A nanobody against an ACT domain-containing protein

An arginine stands on one helix of the target, an ACT domain-containing protein from Micrococcaceae, offering a positive charge and hydrogen bonds beside a largely nonpolar surface. The binder was a nanobody, edited by a script. Every structure and binding effect here was predicted from modelled interfaces, and none was measured.

Target sequence: MNHADLLECVYRVNVSVAPSPSSASAFLRLVSVIHRRGTDVQSVAYTVTADSNAHMTATFKSFPGRAATLVRSLQGAVCVTDAWLEVWSTDDWAPQTL

Starting nanobody: QVQLQESGGGLVQAGGSLRLSCAASGRIILILVMGWYRQAPGKERELVATIDLGGSTNYADSVRGRFTIARDNAKNTVYLQMNSLNPEDTAVYYCNAILFTPDSEDELEYWGQGTQVTVSS

Predicted structure:
Amino acid sequence: MNHADLLECVYRVNVSVAPSPSSASAFLRLVSVIHRRGTDVQSVAYTVTADSNAHMTATFKSFPGRAATLVRSLQGAVCVTDAWLEVWSTDDWAPQTL
Amino acid sequence: QVQLQESGGGLVQAGGSLRLSCAASGRIILILVMGWYRQAPGKERELVATIDLGGSTNYADSVRGRFTIARDNAKNTVYLQMNSLNPEDTAVYYCNAILFTPDSEDELEYWGQGTQVTVSS
């Protein structure tokens, strides 16, 4: 058993999206990537700015290896300029003791 | 690629304290485990402390109660607070991380260059 299979966590993925001829097409493409990974999605938000750039965030429950695979898929998508992952703590707001 | 950069080592008198830091940089998707190992001259490298993705910590018996590991996920940085140091703690301390990158489906292991900690009596 490796570390990637040990613990299911809630993650948030953040995606920066370049201008697209159709924002609806870009959104559907990104949602299709998430769907193909069989991810237990809890929320999705997609925002288009005046300059036609867009941002997508999604929260989802997954094992670490599956989450990393989803991020790789998003990083490789044509319209994506950046994608990164945050571990969404089980404590809504609980800073780690240092 | 990925680099682990250590800082905070040095010379300290017995009973003193030091804080080590290790920042991971490069193209990283997710860090699964970060930690510290140490190696004294003529001895095998040994685990000191680890912290995993969920915040669970593990310590060597010889440092439990004196050393504290903490992680700043936003900065991909791990810290080791070392209190009540004694000469037996003298060693090179190495940062270690197990993580995913964009270029591989596999977990990859990285090591820092090591930082010297010397505790004088």
């Amino acid at each position: 058993m490796n570390h990637a299979d040990l613990l299911e966590c809630v993650y948030r993925v953040n995606v920066s999206v370049a201008p697209s001829p159709s924002s609806a097409s870009a959104f559907l493409r990104l949602v299709s990537v998430i769907h193909r990974r069989g991810t237990d999605v809890q929320s999705v938000a997609y925002t288009v700015t005046a300059d036609s750039n867009a941002h997508m965030t999604a929260t989802f429950k997954s094992f670490p290896g599956r989450a990393a695979t989803l991020v790789r898929s998003l990083q490789g998508a044509v319209c994506v300029t950046d994608a990164w992952l945050e571990v969404w703590s089980t404590d809504d707001w609980a800073p780690q003791t240092l | 690629q990925v680099q682990l950069q250590e800082s905070g080592g040095g010379l300290v008198q017995a009973g003193g304290s030091l804080r080590l830091s290790c920042a991971a940089s490069g193209r990283i998707i997710l860090i699964l485990v970060m930690g510290w190992y140490r190696q004294a001259p003529g001895k095998e490298r040994e685990l000191v402390a680890t912290i995993d993705l969920g915040g669970s910590t593990n310590y060597a018996d010889s440092v439990r109660g004196r050393f504290t590991i903490a992680r700043d996920n936003a900065k991909n940085t791990v810290y080791l607070q070392m209190n009540s140091l004694n000469p037996e703690d003298t060693a090179v301390y190495y940062c270690n991380a197990i993580l995913f990158t964009p270029d591989s489906e596999d977990e990859l292991e990285y090591w820092g260059q090591g930082t010297q900690v010397t505790v004088s009596s």

Numbering runs sequentially along each chain, without antibody conventions. That arginine, target Arg72, initially formed a salt bridge with binder Glu105 and hydrogen bonds with the backbone of binder Thr101 and Ser104, all in the CDR3 loop. Binder Phe100, also in CDR3, lay against target Ala4, Gly65 and Ala68. In CDR1, Ile29 met target Ala68, Val71 and Arg72, and Leu30 met target Tyr11, Pro64 and Leu85. In CDR2, Leu53 covered target Cys9, Pro64 and Val87. All edits were to the binder, and each variant was built on and compared with the current lead, at first the starting design.

The p.Val33Ile/p.Asp52Thr variant should, by prediction, bind about as well as the current lead. In CDR1, the longer Ile33 traded target His3 for Met1. In CDR2, Asp52 had no steady partner, and Thr52 only grazed target Asp5. The binder shifted, and Leu32 lost target His3 and Glu107 its hydrogen bond to target Ala4, suggesting some slack at the target's N-terminus. Neither edit was kept.

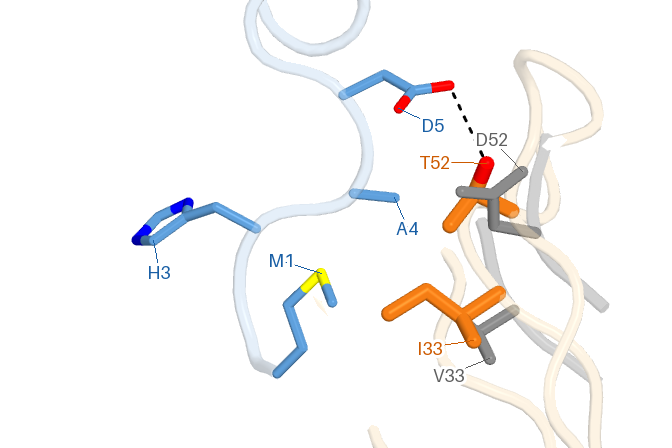
The p.Val33Ile/p.Asp52Thr edits near target Met1, His3, Ala4 and Asp5, with old side chains gray, new ones orange and target residues blue. Throughout, dashed lines are the polar contacts of just the one model drawn; only those that persist from model to model count as bonds in the text.

The p.Leu53Met/p.Pro102Phe variant was likely, as modelled, to bind about as well as the current lead. Flexible, nonpolar Met53 kept target Cys9 and Pro64 and exchanged Val87 for Tyr11. In CDR3, Pro102 had skimmed target Arg72 and Gln75, whereas Phe102 rested against both and against Val71. Binder Phe100 also gained target Pro64. The added packing brought no net predicted benefit, and the lead stayed.

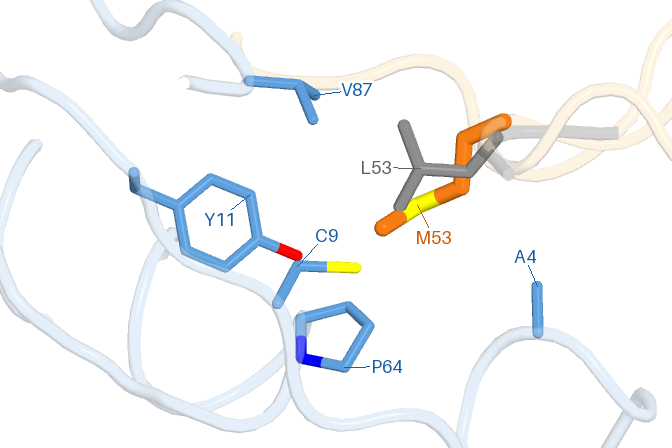
The p.Leu53Met edit with target Cys9, Tyr11, Pro64 and Val87.

In a word, the prediction for p.Pro102Gln/p.Glu107Leu was worse. Gln102 settled against target Gln75. However, Glu107 in CDR3 had hydrogen-bonded to the backbone of target His3 and Ala4, which a leucine side chain cannot do, and Leu107 merely brushed target Asp5. As the binder moved, Leu32 and Val33 left target His3, and Leu32 found Asp5. The lost hydrogen bonds may have contributed.

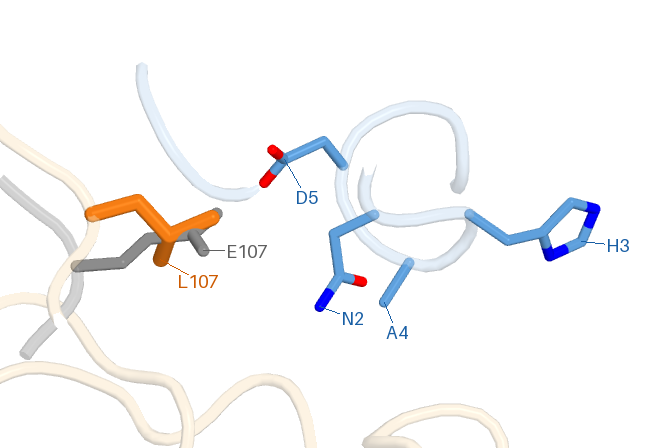
The p.Glu107Leu edit beside target Asn2, His3, Ala4 and Asp5.

According to the prediction, p.Leu32Ile/p.Leu53Tyr/p.Glu105Arg made the binder worse at holding the target. In a shifted pose, Tyr53 kept leucine's partners and added a hydrogen bond to the backbone of target Leu7. But Ile32, in CDR1, gave up target His3 and Pro64 for a glancing touch on Leu6, and Arg105 replaced the salt bridge with a like charge near target Arg72. Lost packing or repulsion could have outweighed the new bond.

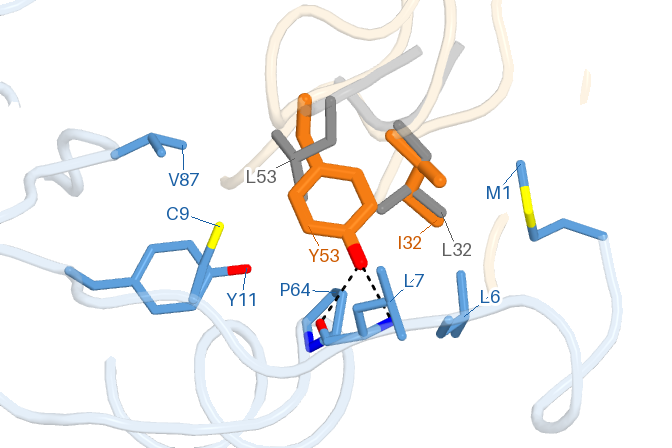
The p.Leu53Tyr/p.Leu32Ile edits with target Leu6, Leu7, Cys9, Pro64 and Val87.

The p.Phe100Pro/p.Thr101Val/p.Pro102Arg variant should, as computed, bind far less tightly than the current lead. No reliable arrangement of the complex emerged, so its new contacts were unknown. The edits removed the ring covering target Gly65 and Ala68, altered a residue whose backbone held target Arg72, and put a positive charge near that arginine. Any of these could have mattered.

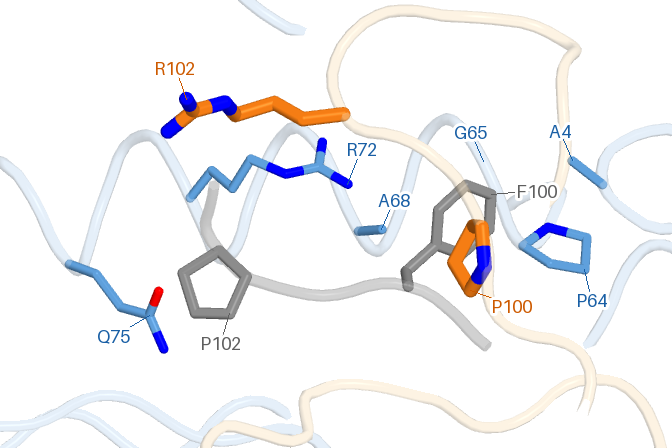
The p.Phe100Pro/p.Pro102Arg edits, overlaid on the earlier pose, with target Gly65, Ala68, Arg72 and Gln75.

The p.Leu30Ala/p.Phe100Asn variant was predicted to bind far less avidly than the current lead, and could not be placed with confidence. Alanine is too short to fill leucine's place among target Tyr11, Pro64 and Leu85, and polar asparagine is a poor substitute for a flat ring. Together they probably stripped much of the nonpolar contact.

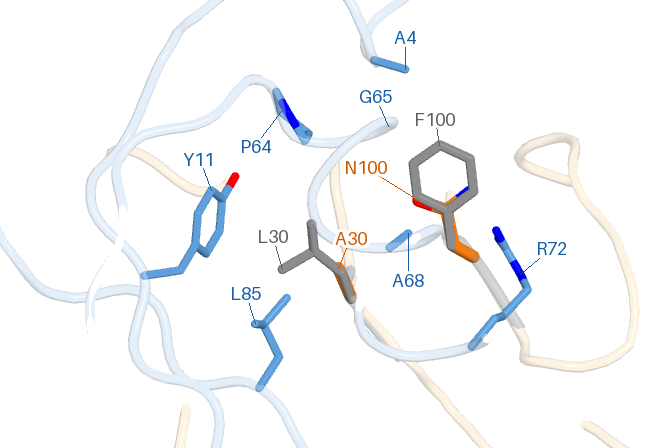
The p.Leu30Ala/p.Phe100Asn edits, overlaid on the earlier pose, with target Tyr11, Pro64, Gly65, Ala68 and Leu85.

The one-word forecast for p.Asp52Ala/p.Glu105Pro was better, and this variant became the current lead. Ala52 lightly touched target Ala4, while Pro105 gave up the salt bridge and only grazed target Arg72. The binder shifted: Leu32 and Val33 lost target His3, and Glu107 lost its hydrogen bond to target Ala4 and now lay near the similarly charged Asp5. These contacts did not explain the gain. Proline may have stiffened CDR3, or removing an unpaired charge at 52 may have helped.

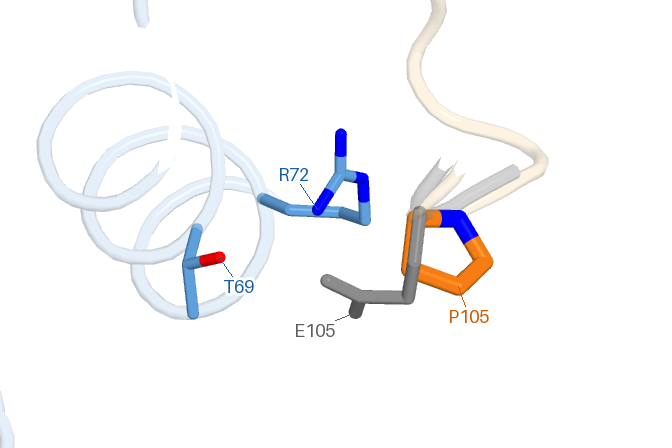
The p.Glu105Pro edit near target Thr69 and Arg72.

According to the prediction, p.Ile29Val/p.Phe100Thr/p.Pro105Leu left the binder much worse at holding the target, with no dependable pose. Valine shortened the side chain lying against target Ala68, Val71 and Arg72, and threonine removed the neighboring ring. Both plausibly thinned the cover over this helix, while Leu105 gave up proline's backbone restraint.

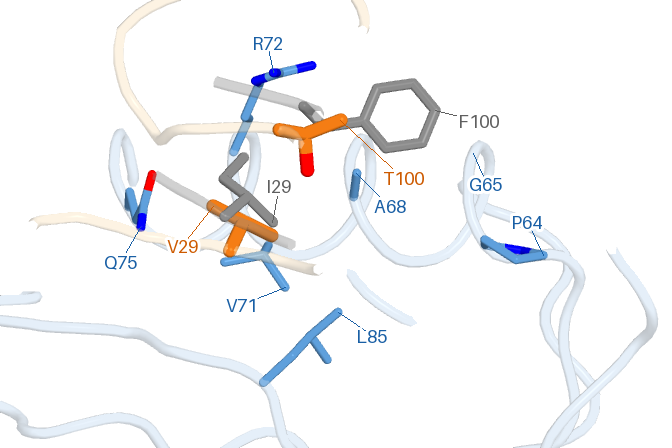
The p.Ile29Val/p.Phe100Thr edits with target Gly65, Ala68, Val71 and Arg72.

The p.Val33Leu/p.Thr101Tyr/p.Pro102Trp variant should, by prediction, bind much less tightly than the current lead. Its placement was uncertain. Val33 had hardly reached target Asn2, and Pro102 had only skimmed the helix, but Thr101 had bonded to target Arg72 through its backbone. Adjacent bulky rings may have disturbed the loop shape that this bond required.

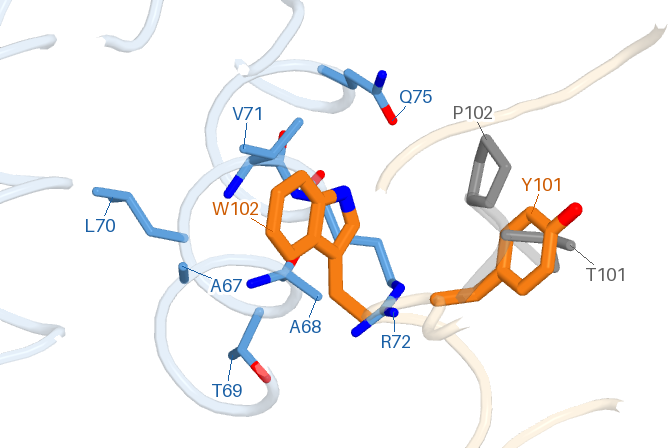
The p.Thr101Tyr/p.Pro102Trp edits, overlaid on the earlier pose, with target Ala68, Val71, Arg72 and Gln75.

The p.Leu30Met/p.Ile98Leu/p.Glu107Leu variant was likely, as modelled, to bind far less avidly than the current lead, and its pose was unresolved. Leu107 removed the like charge near target Asp5, which was evidently not enough. Methionine may have fitted against target Tyr11, Pro64 and Leu85 less snugly than branched leucine. Ile98, in CDR3, had no steady target contact but might have supported the loop.

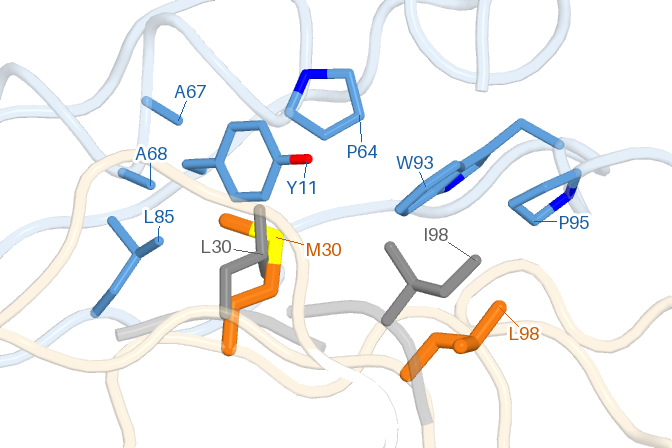
The p.Leu30Met/p.Ile98Leu edits with target Tyr11, Pro64, Ala68 and Leu85.

Put briefly, the prediction for p.Phe100Leu/p.Pro102Leu/p.Glu107Arg was far worse. Arg107 could in principle have paired with target Asp5, but no trustworthy complex supported that. Leu100 remained nonpolar yet lacked the flat face that suits small residues such as target Gly65 and Ala68, and Leu102 replaced a rigid proline beside target Arg72.

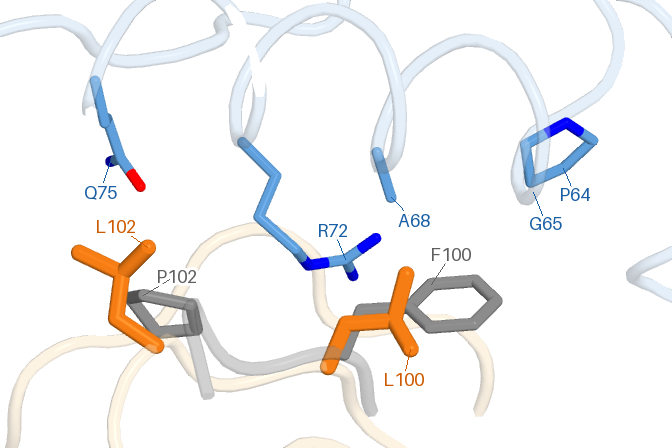
The p.Phe100Leu/p.Pro102Leu edits, overlaid on the earlier pose, with target Gly65, Ala68, Arg72 and Gln75.

According to the prediction, p.Val33Ile/p.Ile98Glu made the binder far worse at holding the target. The binder moved, Ile33 reached target Met1 in place of a faint contact with Asn2, and Glu98 just touched target His3. Because Ile33 had appeared in a neutral variant, suspicion fell on the new charge at nonpolar position 98, although the background and partner edit differed.

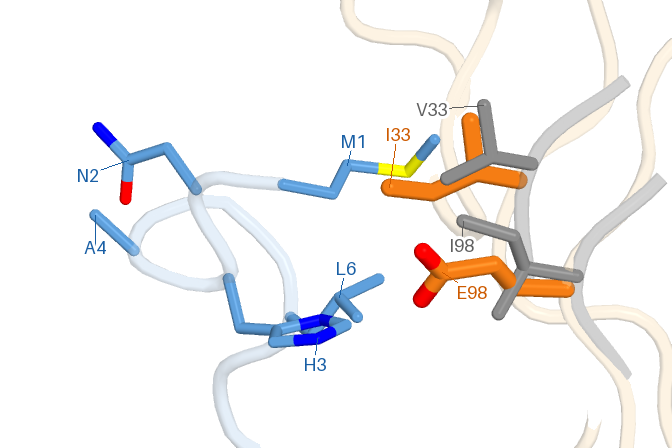
The p.Val33Ile/p.Ile98Glu edits near target Met1, Asn2 and His3.

The p.Leu30Ser/p.Ser104Tyr variant should, as computed, bind far less tightly than the current lead. No convincing pose was found. Small, polar serine could hardly replace leucine against target Tyr11, Pro64 and Leu85, and tyrosine may have displaced the backbone at 104 that bonded to target Arg72.

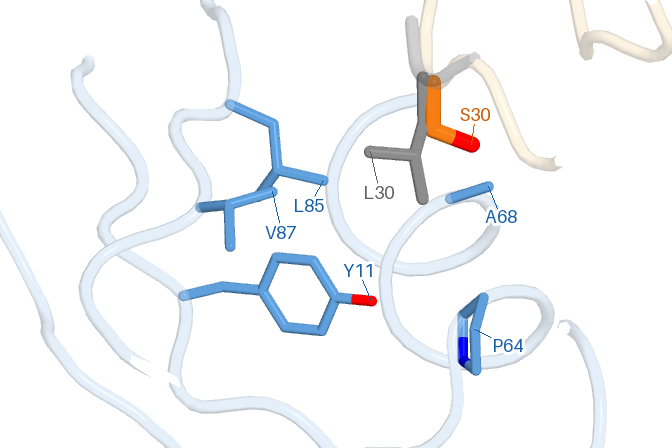
The p.Leu30Ser edit, overlaid on the earlier pose, with target Tyr11, Pro64 and Leu85.

The p.Ile29Val/p.Leu53Phe/p.Pro102Thr variant was expected to bind much less avidly than the current lead, and its contacts could not be established. Valine again shortened the side chain facing target Val71, while threonine may have loosened CDR3. Phenylalanine may have suited the surface of target Cys9, Pro64 and Val87 less well than leucine or methionine.

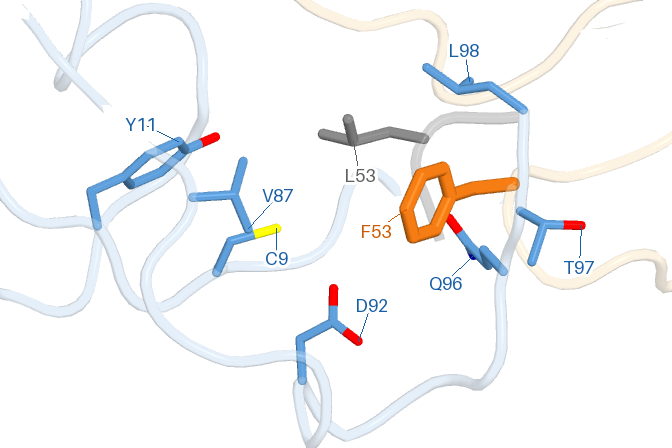
The p.Leu53Phe edit with target Cys9, Tyr11 and Val87.

Summed up, the forecast for p.Leu53Tyr/p.Gly54Met/p.Phe100Ile was far worse, with no credible pose. Tyr53 had earlier reached leucine's partners, though in a variant also predicted to be weaker. Met54 added bulk to CDR2 where glycine had no steady contact, and Ile100 removed the ring from target Gly65 and Ala68, a recurring suspect.

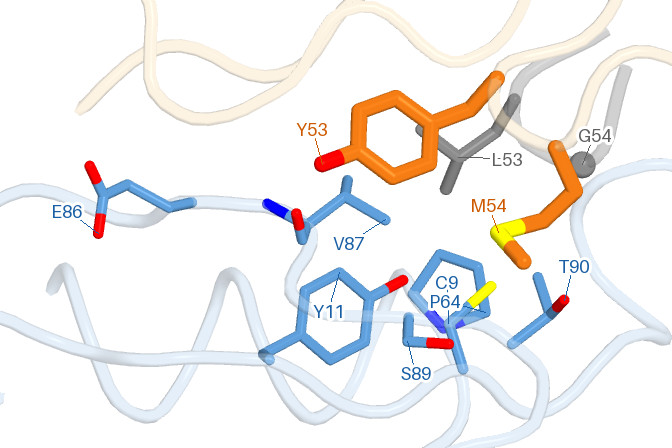
The p.Leu53Tyr/p.Gly54Met edits, overlaid on the earlier pose, with target Cys9, Pro64 and Val87.

According to the prediction, p.Leu30Ser/p.Ser104Tyr/p.Glu107Asp left the binder far worse at holding the target, again without a reliable pose. The first two edits had already fared that way together. Shortening the acid at 107 kept its negative charge, like that of target Asp5, and brought no rescue.

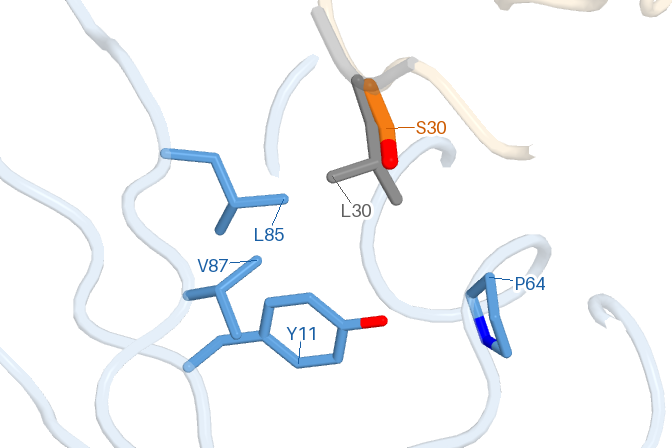
The p.Leu30Ser edit, overlaid on the earlier pose, with target Tyr11, Pro64, Leu85 and Val87.

The p.Ala52Pro/p.Phe100Trp/p.Ser104Thr variant should, by prediction, bind much less tightly than the current lead. The complex was poorly defined. Tryptophan preserved aromatic character but may have been too large over target Gly65 and Ala68. Proline could also have bent CDR2 near target Ala4, or branched threonine altered the backbone facing target Arg72.

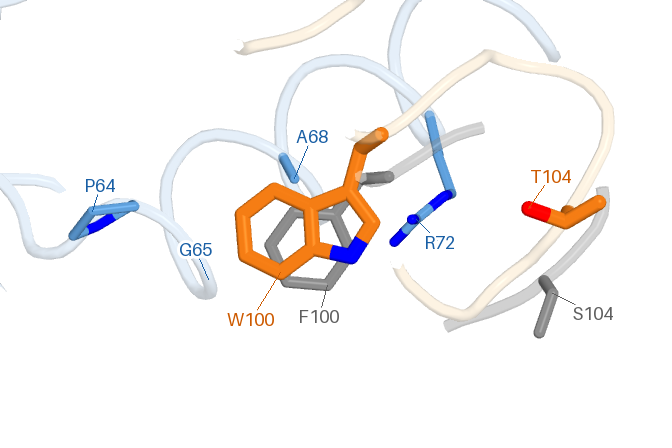
The p.Phe100Trp/p.Ser104Thr edits with target Pro64, Gly65, Ala68 and Arg72.

The p.Leu32Ser/p.Phe100Gly/p.Ser104Val variant was likely, as modelled, to bind far less avidly than the current lead, and had no settled placement. Serine removed the nonpolar bulk against target Asp5 and Pro64, and glycine left no side chain for target Gly65 and Ala68. That probably hollowed out the interface, while Val104 may have reshaped the loop at target Arg72.

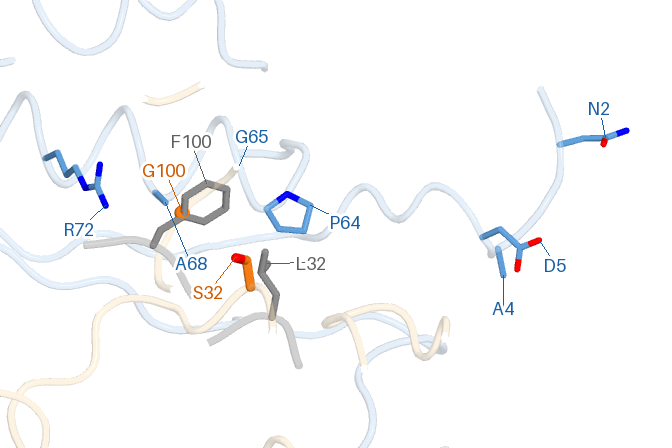
The p.Leu32Ser/p.Phe100Gly edits with target Asp5, Pro64, Gly65 and Ala68.

In a word, the prediction for p.Gly54Asp/p.Gly55Tyr/p.Pro102Ala was better, and this variant became the current lead. Neither CDR2 glycine had held a steady contact. With the binder shifted, Asp54 lay against target Leu7, Tyr55 still had no lasting partner, and Ala102 skimmed target Arg72 and Gln75 as proline had. The new contact may have helped, or replacing glycines may have steadied CDR2, but no edit could be credited alone.

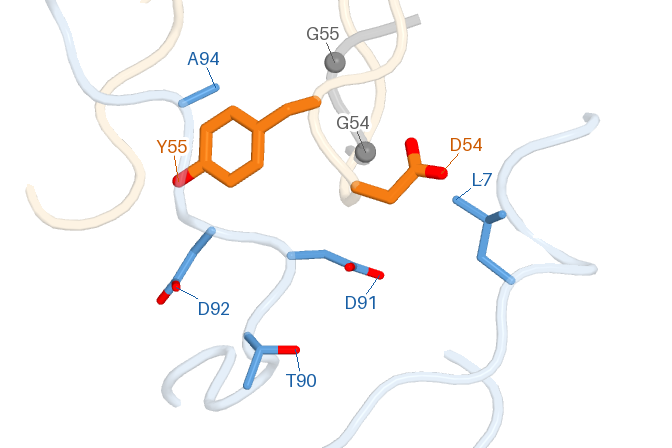
The p.Gly54Asp/p.Gly55Tyr edits with target Leu7, Thr90, Asp91 and Asp92.

This was the best design overall, carrying p.Asp52Ala/p.Gly54Asp/p.Gly55Tyr/p.Pro102Ala/p.Glu105Pro. It was predicted to bind far better than the start, with moderate confidence in its interface.

Final nanobody: QVQLQESGGGLVQAGGSLRLSCAASGRIILILVMGWYRQAPGKERELVATIALDYSTNYADSVRGRFTIARDNAKNTVYLQMNSLNPEDTAVYYCNAILFTADSPDELEYWGQGTQVTVSS

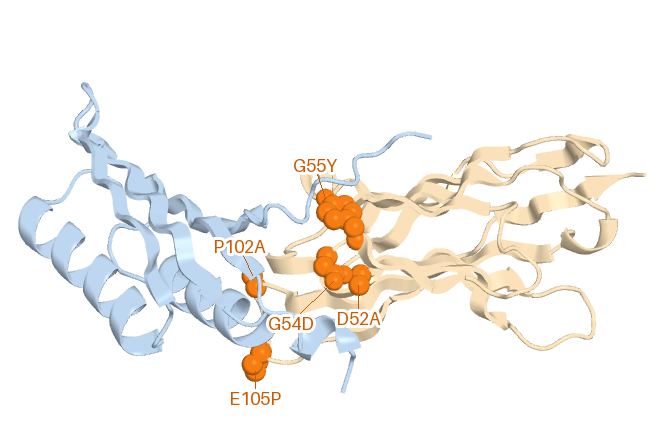
The final complex, with the target pale blue, the binder pale orange and side chains that differ from the start as orange spheres.

The predictions favored a nonpolar core around target Pro64 and the adjoining helix and strands. Binder Ile29 covered target Ala68, Val71 and Arg72; Leu30 covered target Tyr11, Pro64 and Leu85; and Phe100 covered target Pro64, Gly65 and Ala68. Every variant altering one of these three was predicted to be far weaker, though always with other edits present. Binder Leu32 and Leu53 completed the patch, with methionine apparently tolerated at 53. At target Arg72, the predictions favored keeping the backbone hydrogen bonds from binder Thr101 and Ser104, while the salt bridge was dispensable.

The favored changes lay around that core, in combination: alanine at binder 52 and 102, aspartate and tyrosine at 54 and 55, and proline at 105. The predictions argued against shrinking the core side chains or making them polar, resizing the ring at 100, placing rings at 53 or more bulk at 101 and 104, and adding charge at 98 or positive charge beside target Arg72.